# Fitting a nanobody to a terminase large subunit

How can a protein grip a surface built largely from loops and polar groups? Any polar atom it buries gives up water and needs a new partner, while the few hydrophobic side chains must be covered without crowding. The site considered here, on a terminase large subunit from Lactobacillaceae, posed this problem to a 113-residue nanobody. All structures and outcomes were computed by comparing predicted complexes, and none was measured.

Target sequence: DWGISEGLVFDGLFEQRDFSMEEIAKLPKSIGLDFGFKHDPTAGEFMAIDQTNRVVYVYDEFYQQGMLTQAIAQALAQHKAYGLPITADSAEQRLTTELASVYGVPNLRTAGKGKDSVIQGVQYMQSYHYVIHPRVKGLLSEMNTYVYDKDKLGNWLNKPKDENNHAIDALRYAMEQYMFMIDNHYGKYQERTQMLKNLGL

Starting nanobody: DVQLQASGGGSVQAGGSLRLSCVASQNITSSNSLGWYRQVPGSQRERVALIYNDRTKYAGSVEGRFTISRDNAKNSIYLQMNNLKPEDSAVYYCRANLRGLYWGQGTQVTVSS

Folding the sequences together gives this model.
């Protein structure tokens, strides 16, 4: 609620608002996929990104426990994912291989690995404002509950807690390709330089 | 680094006014999510006011009394606080999502009855 903001990773950075597909028609779109199973949902997050105005529109989602690879492939097809880049969790190589080889999911890639990839990805995500379509319920729930971790003494860490993060991780994967993108314009060069500085590169 | 420098706090009597300022070391646009938060010792930090694309949102306890604004030419975020009450006493922090999420150092507001 509005009275509690400390600890929320995306506090003040998202809103729920209806928008039409025409409003985002010309924006590049990307899909993130985070695998779950019995106790954790599999999350597919469908986003359109405006890098100039630093806004991400999350326009569609599937978010469900117990999805086997056939069901995931069906959900991707039903949500019209196949013409768009799909970035999935790198930890589940057997699942991504099955999606690509057995079920023919095109444009599937895996997220980059790294010790601090979550921290760096979340920092990049925090430079955007998020407009979440009303039908996207999993991500909205997670953004309202996704907090920084604490050490054993109760001090806040600059590290998100490893929970309530399935849709958020999927969205992070969808955004990964834009983190290092280089444009031709002088202003875009300045943005890349600042982004590398923010990442400590 | 991006820095946010908050100022304008102080002591006033109830019913008085203060204007907080927050100057960023980097350009601000209407596309940035900007805000003011406050914290009383021993309590969680709470949202006071947010501004994005000239749309504003306020905590119920301050609506009608406080106004957030932005001046892009001066890289500044403001909070005009009118009809101050003792319960408004807190450290006030500005926050901006420039090339990441950044917080100001805070400025103390003390309202005496």
């Amino acid at each position: 609620d509005w009275g509690i903001s400390e600890g929320l990773v995306f506090d003040g950075l998202f809103e729920q608002r209806d928008f039409s597909m025409e409003e985002i028609a010309k924006l590049p779109k990307s899909i993130g996929l985070d695998f779950g199973f019995k106790h954790d949902p599999t999350a597919g997050e469908f986003m359109a990104i405006d890098q100039t105005n630093r806004v991400v529109y999350v326009y569609d989602e599937f978010y469900q426990q117990g999805m086997l690879t056939q069901a995931i492939a069906q959900a991707l097809a039903q949500h019209k994912a196949y013409g768009l880049p799909i970035t999935a969790d790198s930890a589940e190589q057997r699942l991504t291989t099955e999606l690509a080889s057995v079920y023919g999911v095109p444009n599937l890639r895996t997220a980059g690995k790294g010790k601090d990839s979550v921290i760096q990805g979340v920092q990049y995500m925090q430079s955007y404002h998020y407009v979440i379509h009303p039908r996207v319920k999993g991500l909205l729930s997670e953004m309202n509950t996704y907090v920084y971790d604490k050490d054993k003494l109760g001090n806040w860490l600059n590290k998100p807690k490893d929970e309530n993060n399935h849709a958020i991780d999927a969205l992070r994967y969808a955004m990964e390709q834009y983190m290092f993108m280089i444009d031709n314009h002088y202003g875009k060069y300045q943005e890349r330089t600042q982004m590398l500085k923010n990442l400590g590169l | 680094d991006v820095q946010l420098q908050a100022s304008g706090g102080g002591s006033v009597q109830a019913g008085g006014s203060l204007r907080l300022s927050c100057v960023a070391s980097q350009n601000i646009t209407s596309s940035n999510s900007l805000g003011w938060y406050r914290q009383v010792p021993g309590s969680q930090r709470e949202r006071v006011a947010l501004i994005y694309n000239d749309r504003t949102k306020y905590a119920g306890s301050v609506e009608g009394r406080f106004t957030i604004s932005r001046d892009n030419a001066k890289n500044s975020i403001y909070l005009q606080m009118n009809n101050l009450k003792p319960e408004d006493s807190a450290v006030y922090y500005c926050r901006a999502n420039l090339r990441g999420l950044y917080w100001g150092q805070g400025t103390q507001v003390t309202v005496s009855s």

Numbering is sequential along each chain, without an antibody scheme. Edits always refer to the binder, and each candidate was made from, and compared with, the running best.

Initially, the binder's framework residues Tyr37, Arg45 and Arg47 met target Trp2, Ser5 and Asp11. Its three binding loops, CDR1 to CDR3, added contacts with target residues including Leu13, Asn53, Gln126 and His129.

## 1. p.Leu50Phe, p.Arg55Asn and p.Asn97Thr

With these edits, predicted binding dropped sharply. In CDR2, Leu50 had rested against target Trp2 and Arg55 had formed a salt bridge with target Glu15; in CDR3, Asn97 had touched target Leu13. The candidate could not be placed reliably, and no single edit could be blamed.

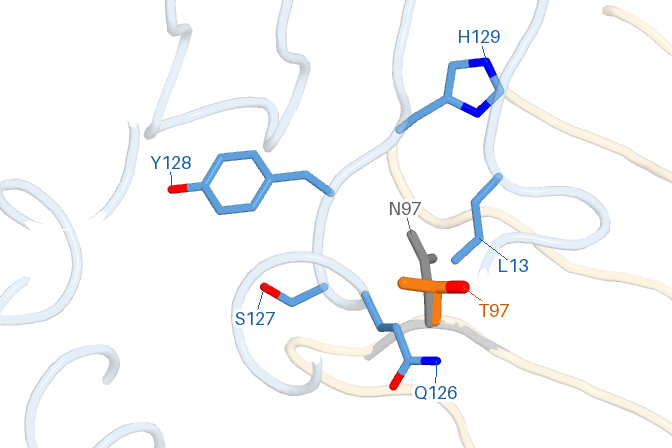
The p.Asn97Thr edit laid onto the earlier pose near target Leu13 and Gln126, with the old side chain gray, the new one orange and target residues blue. Throughout, dashed lines are the polar contacts of just the one model drawn; a bond that most other predictions lack is treated as absent in the text.

## 2. p.Asn97Tyr

The consequence of p.Asn97Tyr alone was much weaker modelled binding. An aromatic ring replaced the small amide beside target Leu13, and no dependable pose emerged. The ring may have needed more room than was available.

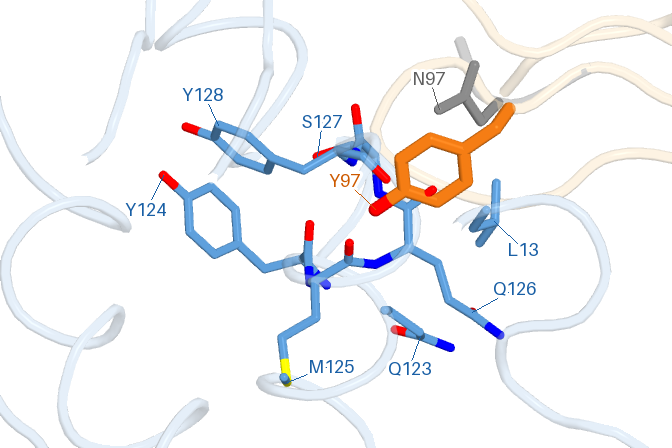
The p.Asn97Tyr edit laid onto the earlier pose, with target Leu13 and Gln123 to Tyr128.

## 3. p.Asn97Ile

In the p.Asn97Ile variant, predicted recognition of the target was poorer. Isoleucine might seem a natural neighbor for target Leu13, yet the pose was again uncertain. Together with tyrosine, this suggested that position 97 did not want hydrophobic bulk.

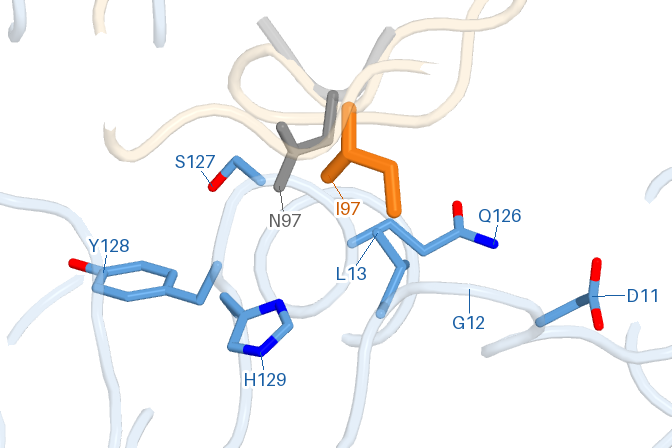
The p.Asn97Ile edit laid onto the earlier pose, with target Leu13, Gln126 and Tyr128.

## 4. p.Ser30Asn, p.Asp54Ser and p.Arg55Asn

Swapping in these three left a stronger predicted binder. Positions 30 (CDR1) and 54 (CDR2) had no stable target contact before or after. Asn55 gave up the salt bridge to target Glu15, but also removed a positive charge near target Arg17. Meanwhile, binder Asn97 gained a hydrogen bond to the backbone of target Tyr128. Relief of repulsion may have helped, although no edit was isolated. All three were carried forward.

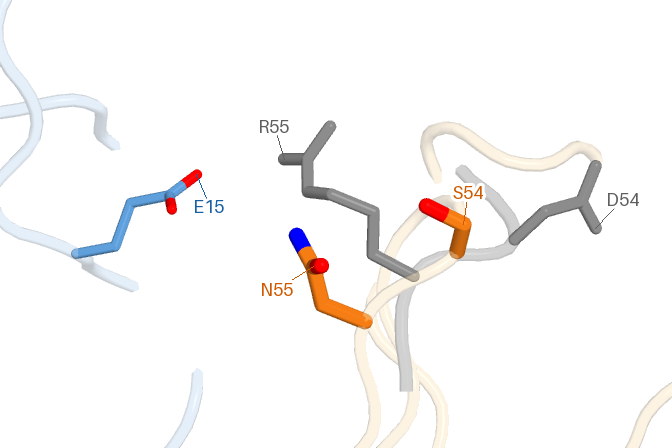
The p.Arg55Asn and p.Asp54Ser edits, with target Glu15.

## 5. p.Ser33Lys, p.Tyr52Phe and p.Ala59Ser

When these were tried, computed binding fell steeply. In the running best, CDR1's Ser33 hydrogen-bonded to the backbone of target Gly12, while CDR2's Tyr52 lay against target His129 and Ala59 grazed target Trp2 and Gly3. The candidate had no trustworthy pose. A long lysine replacing a serine so near the target backbone was one plausible cause.

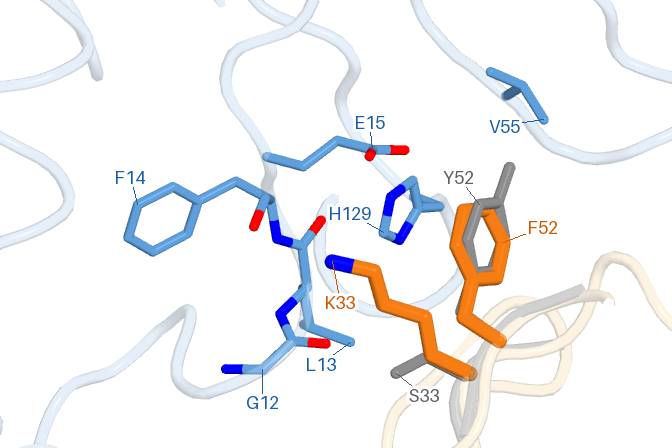
The p.Ser33Lys and p.Tyr52Phe edits laid onto the earlier pose, with target Gly12 and His129.

## 6. p.Ser33Leu, p.Tyr52Ser and p.Arg95His

The predicted effect of this trio was far weaker binding. It removed the hydroxyl facing target Gly12, the ring against target His129, and the CDR3 arginine that hydrogen-bonded to the backbone of target Asp11. With no reliable pose, the three losses could not be weighed separately.

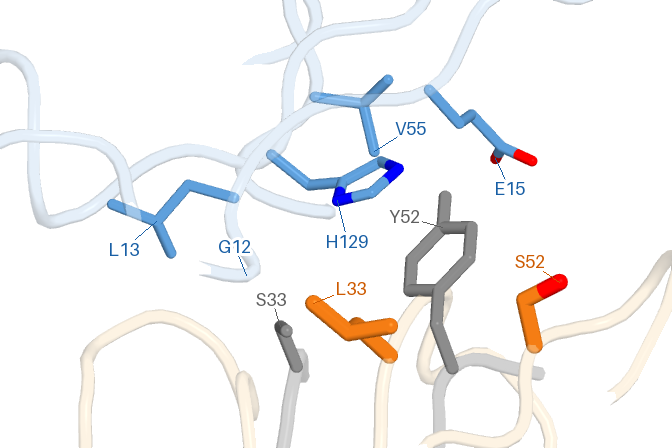
The p.Ser33Leu and p.Tyr52Ser edits, with target Gly12, Leu13 and His129.

## 7. p.Arg99Thr

In the p.Arg99Thr variant, modelled recognition was better. Arg99, in CDR3, had only brushed target Ser127; threonine lightly touched target Gln123, Ser127 and Asn198. Binder Asn97 lost its bond to target Tyr128, so the contacts did not readily explain the gain. A short polar side chain perhaps suited these polar neighbors. Thr99 joined the running best.

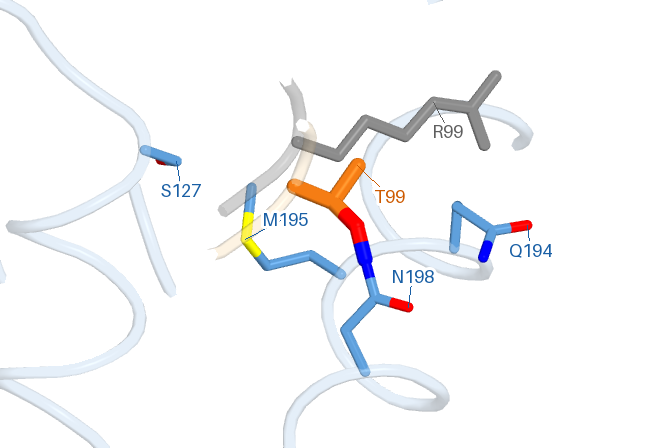
The p.Arg99Thr edit, with target Ser127 and Asn198.

## 8. p.Thr99Val

Swapping in p.Thr99Val gave a weaker predicted binder. Valine just reached target Arg54 and Ser127, and a new hydrogen bond from binder Ser33 to target His129 did not compensate. Because valine has nearly threonine's shape, with a methyl in place of the hydroxyl, the comparison suggested that polarity mattered here.

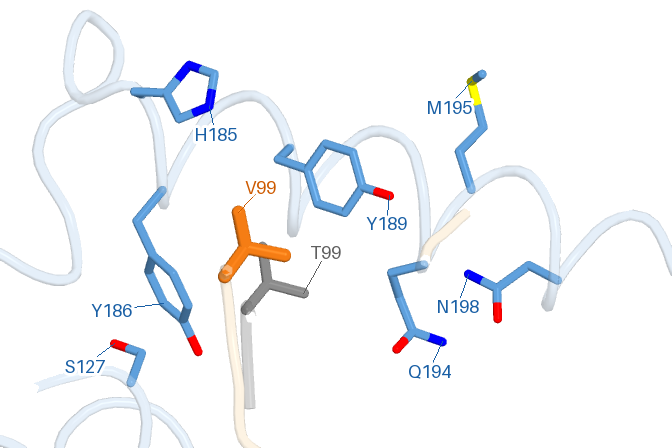
The p.Thr99Val edit, with target Ser127, Met195 and Asn198.

## 9. p.Gly100Pro

With p.Gly100Pro, binding dropped in the prediction. The glycine had skimmed target Gln123, Gln126 and Ser127. Proline kept no lasting contact, and neighboring binder Leu101 came off target Leu13. Proline's ring restricts the backbone and may have prevented a CDR3 shape that glycine allowed.

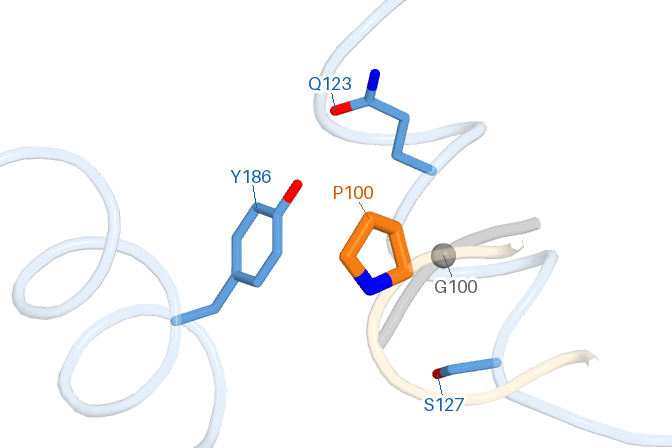
The p.Gly100Pro edit, with target Gln123 and Ser127.

## 10. p.Arg95Phe, p.Asn97Asp and p.Leu101Lys

These CDR3 edits greatly worsened computed binding. Arg95 had bonded to the backbone of target Asp11, while Asn97 and Leu101 had both leaned on target Leu13. The candidate's position could not be established. Placing two charges beside a leucine could have been costly, as could losing the arginine.

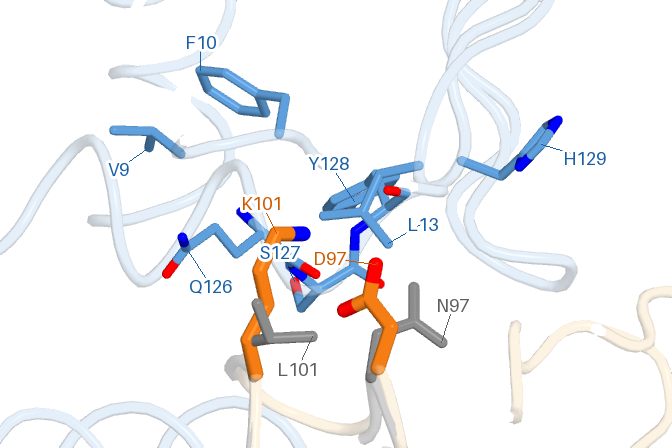
The p.Asn97Asp and p.Leu101Lys edits laid onto the earlier pose, with target Leu13, Gln126 and Ser127.

## 11. p.Ser31Glu

In the p.Ser31Glu variant, predicted recognition was about the same. CDR1's Ser31 had nestled against target Asn53, which glutamate only grazed. The longer, charged side chain was possibly tolerated by staying in water. Ser31 was retained.

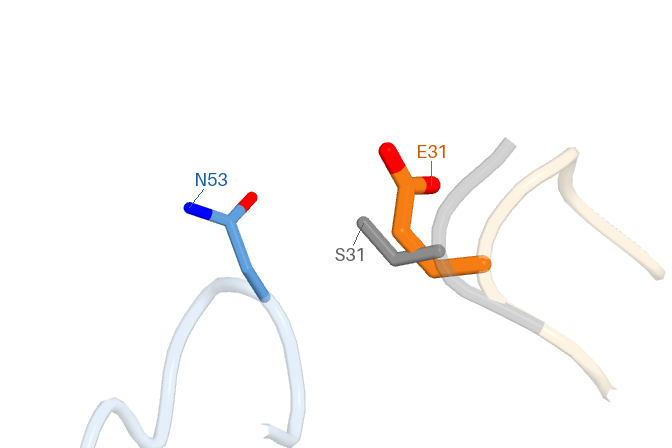
The p.Ser31Glu edit, with target Asn53.

## 12. p.Ser33Thr

Swapping in p.Ser33Thr made a stronger modelled binder. Serine's hydrogen bond to the backbone of target Gly12 gave way to threonine's packing against target Leu13. One added methyl probably covered some hydrophobic surface without the length of lysine or leucine, though those had been tried only in combinations. Thr33 was carried forward.

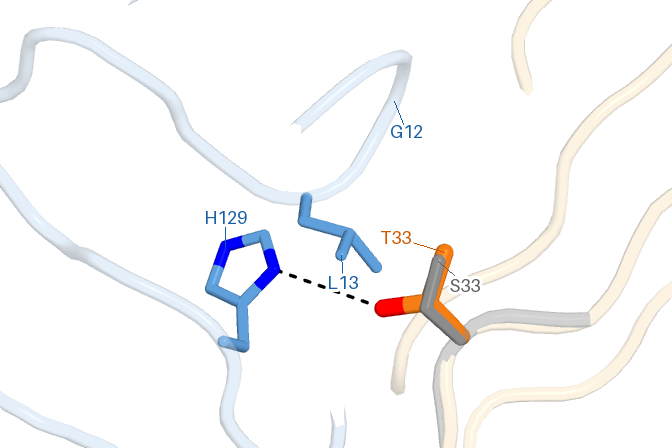
The p.Ser33Thr edit, with target Gly12, Leu13 and His129.

## 13. p.Leu101Ile

When p.Leu101Ile was tried, predicted binding declined. Leucine had spanned target Leu13 and Gln126, whereas isoleucine kept only Gln126. Binder Ser31 also traded a hydrogen bond to the backbone of target Asn53 for contact with target Arg54. Isoleucine branches nearer the backbone, so shape apparently mattered even between isomers.

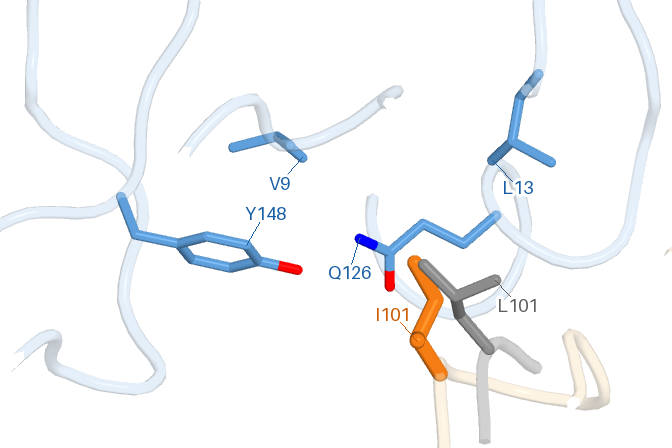
The p.Leu101Ile edit, with target Leu13 and Gln126.

## 14. p.Arg95Tyr

The computed consequence of p.Arg95Tyr was a large loss of binding. In the running best, Arg95 made both a backbone hydrogen bond and a salt bridge with target Asp11. Tyrosine preserved only the hydrogen bond, and binder Tyr37 gained packing against Asp11. The positive charge therefore seemed important, consistent with the histidine and phenylalanine combinations.

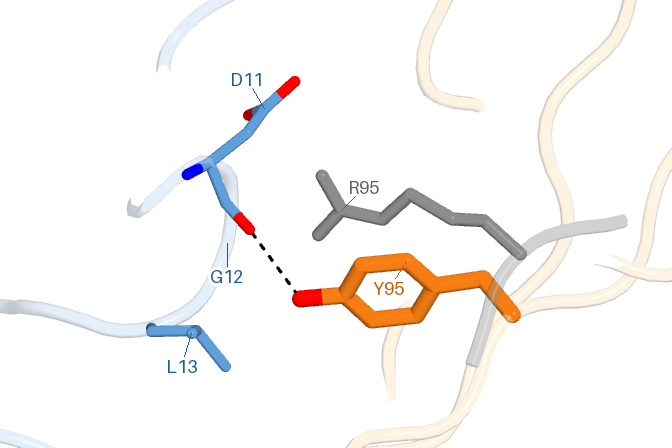
The p.Arg95Tyr edit, with target Asp11, Gly12 and Leu13.

## 15. p.Tyr52Val, p.Ser54Asp and p.Thr99Arg

In this variant, predicted recognition was far poorer. Val52 still met target His129, Asp54 made no lasting contact, and Arg99 made only glancing ones. CDR1 contacts shifted: binder Ser31 left target Asn53, while binder Asn32 bonded to the backbone of target Asn53 and Arg54. Restoring Arg99 undid an earlier gain and probably contributed, but the other edits could have too.

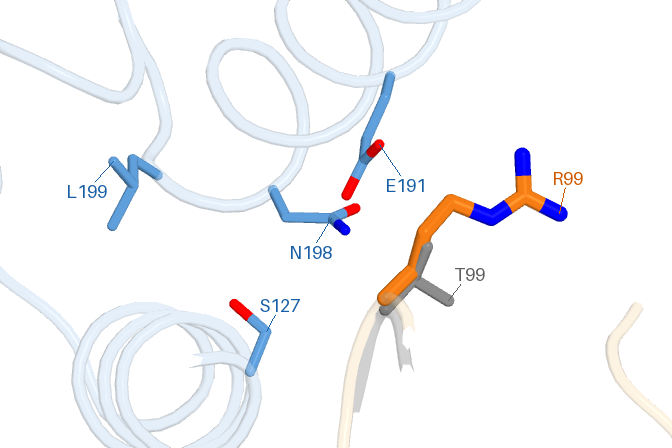
The p.Thr99Arg edit, with target Ser127, Asn198 and Leu199.

## 16. p.Leu50Ser, p.Ala59Glu and p.Asn97Ser

Swapping in these edits left a stronger predicted binder. Ser50 gave up leucine's contacts with target Trp2 and Gly12, but Glu59 packed against Trp2, which alanine had merely grazed, and binder Arg47 now reached Gly12. Ser97 exchanged packing on target Leu13 and Ser127 for a hydrogen bond to the backbone of target Gln126. Binder Ser31 also gained contact with target Arg54. Credit could not be divided, and all three edits were kept.

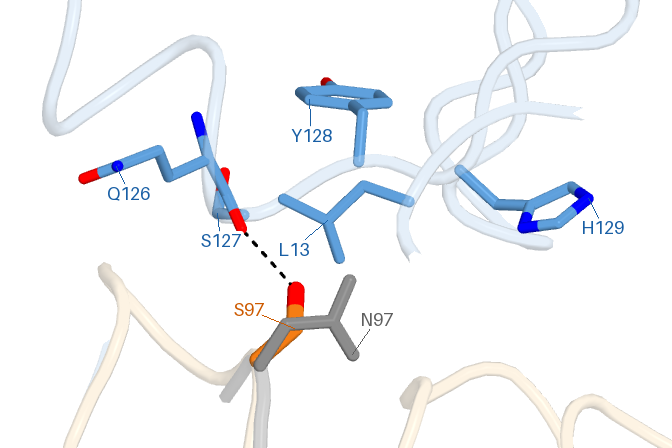
The p.Asn97Ser edit, with target Leu13, Gln126 and Ser127.

## 17. p.Leu98Asn

With p.Leu98Asn, modelled binding fell markedly, and no reliable pose remained. Leu98 had made only slight contact with target Arg54 and Ser127, too little to explain the result. It may instead have supported the shape of CDR3.

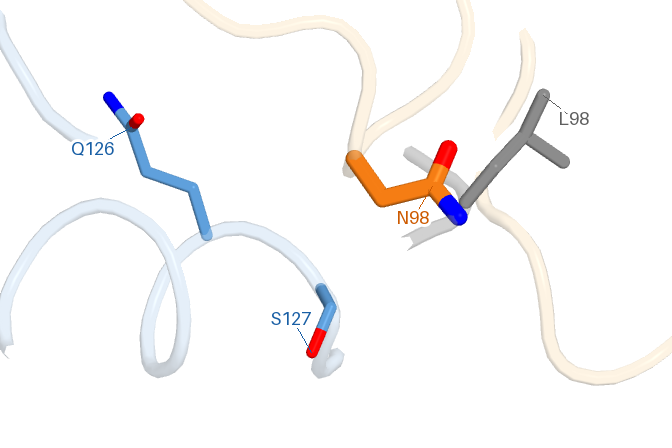
The p.Leu98Asn edit laid onto the earlier pose, with target Gln126 and Ser127.

## What the predictions favored

Candidate 16 was the overall best, with a confidently modelled interface and far stronger predicted binding than the start. It carried p.Ser30Asn, p.Ser33Thr, p.Leu50Ser, p.Asp54Ser, p.Arg55Asn, p.Ala59Glu, p.Asn97Ser and p.Arg99Thr.

Final nanobody: DVQLQASGGGSVQAGGSLRLSCVASQNITNSNTLGWYRQVPGSQRERVASIYNSNTKYEGSVEGRFTISRDNAKNSIYLQMNNLKPEDSAVYYCRASLTGLYWGQGTQVTVSS

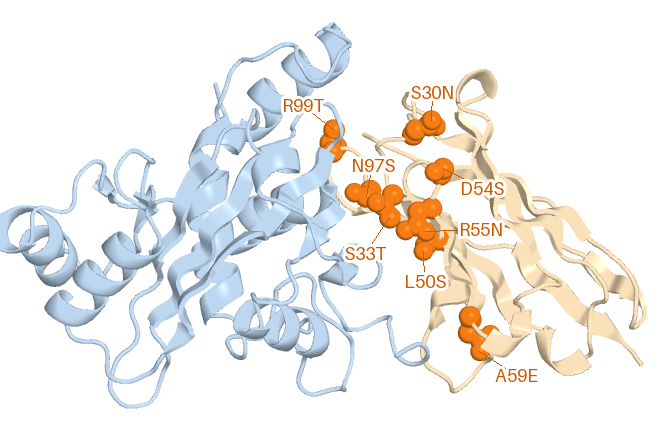
The whole final complex, with the target pale blue, the binder pale orange and side chains that differ from the start as orange spheres.

The predictions favored arginine facing target Asp11. In the final model, binder Arg47 supplied the salt bridge, Arg95 bonded to its backbone, and Tyr37 added a hydrogen bond. Binder Tyr37 and Arg45 held target Ser5, while the long side chains of Arg47, Lys57 and Glu59 covered target Trp2. Of these binder residues, only Arg95 was edited alone.

Target Leu13 was best served by closely fitted packing from binder Thr33 and Leu101. Binder Tyr52 lay against target His129 and bonded to the backbone of target Asn53, beside the more tolerant position 31. Along the target's Gln123 to Ser127 stretch, the predictions favored small, uncharged polar residues at binder positions 97 and 99, with Leu98 and Gly100 preserved. They argued against hydrophobic bulk at 97, valine or arginine at 99, proline at 100, isoleucine at 101, asparagine at 98, and giving up the charge at 95.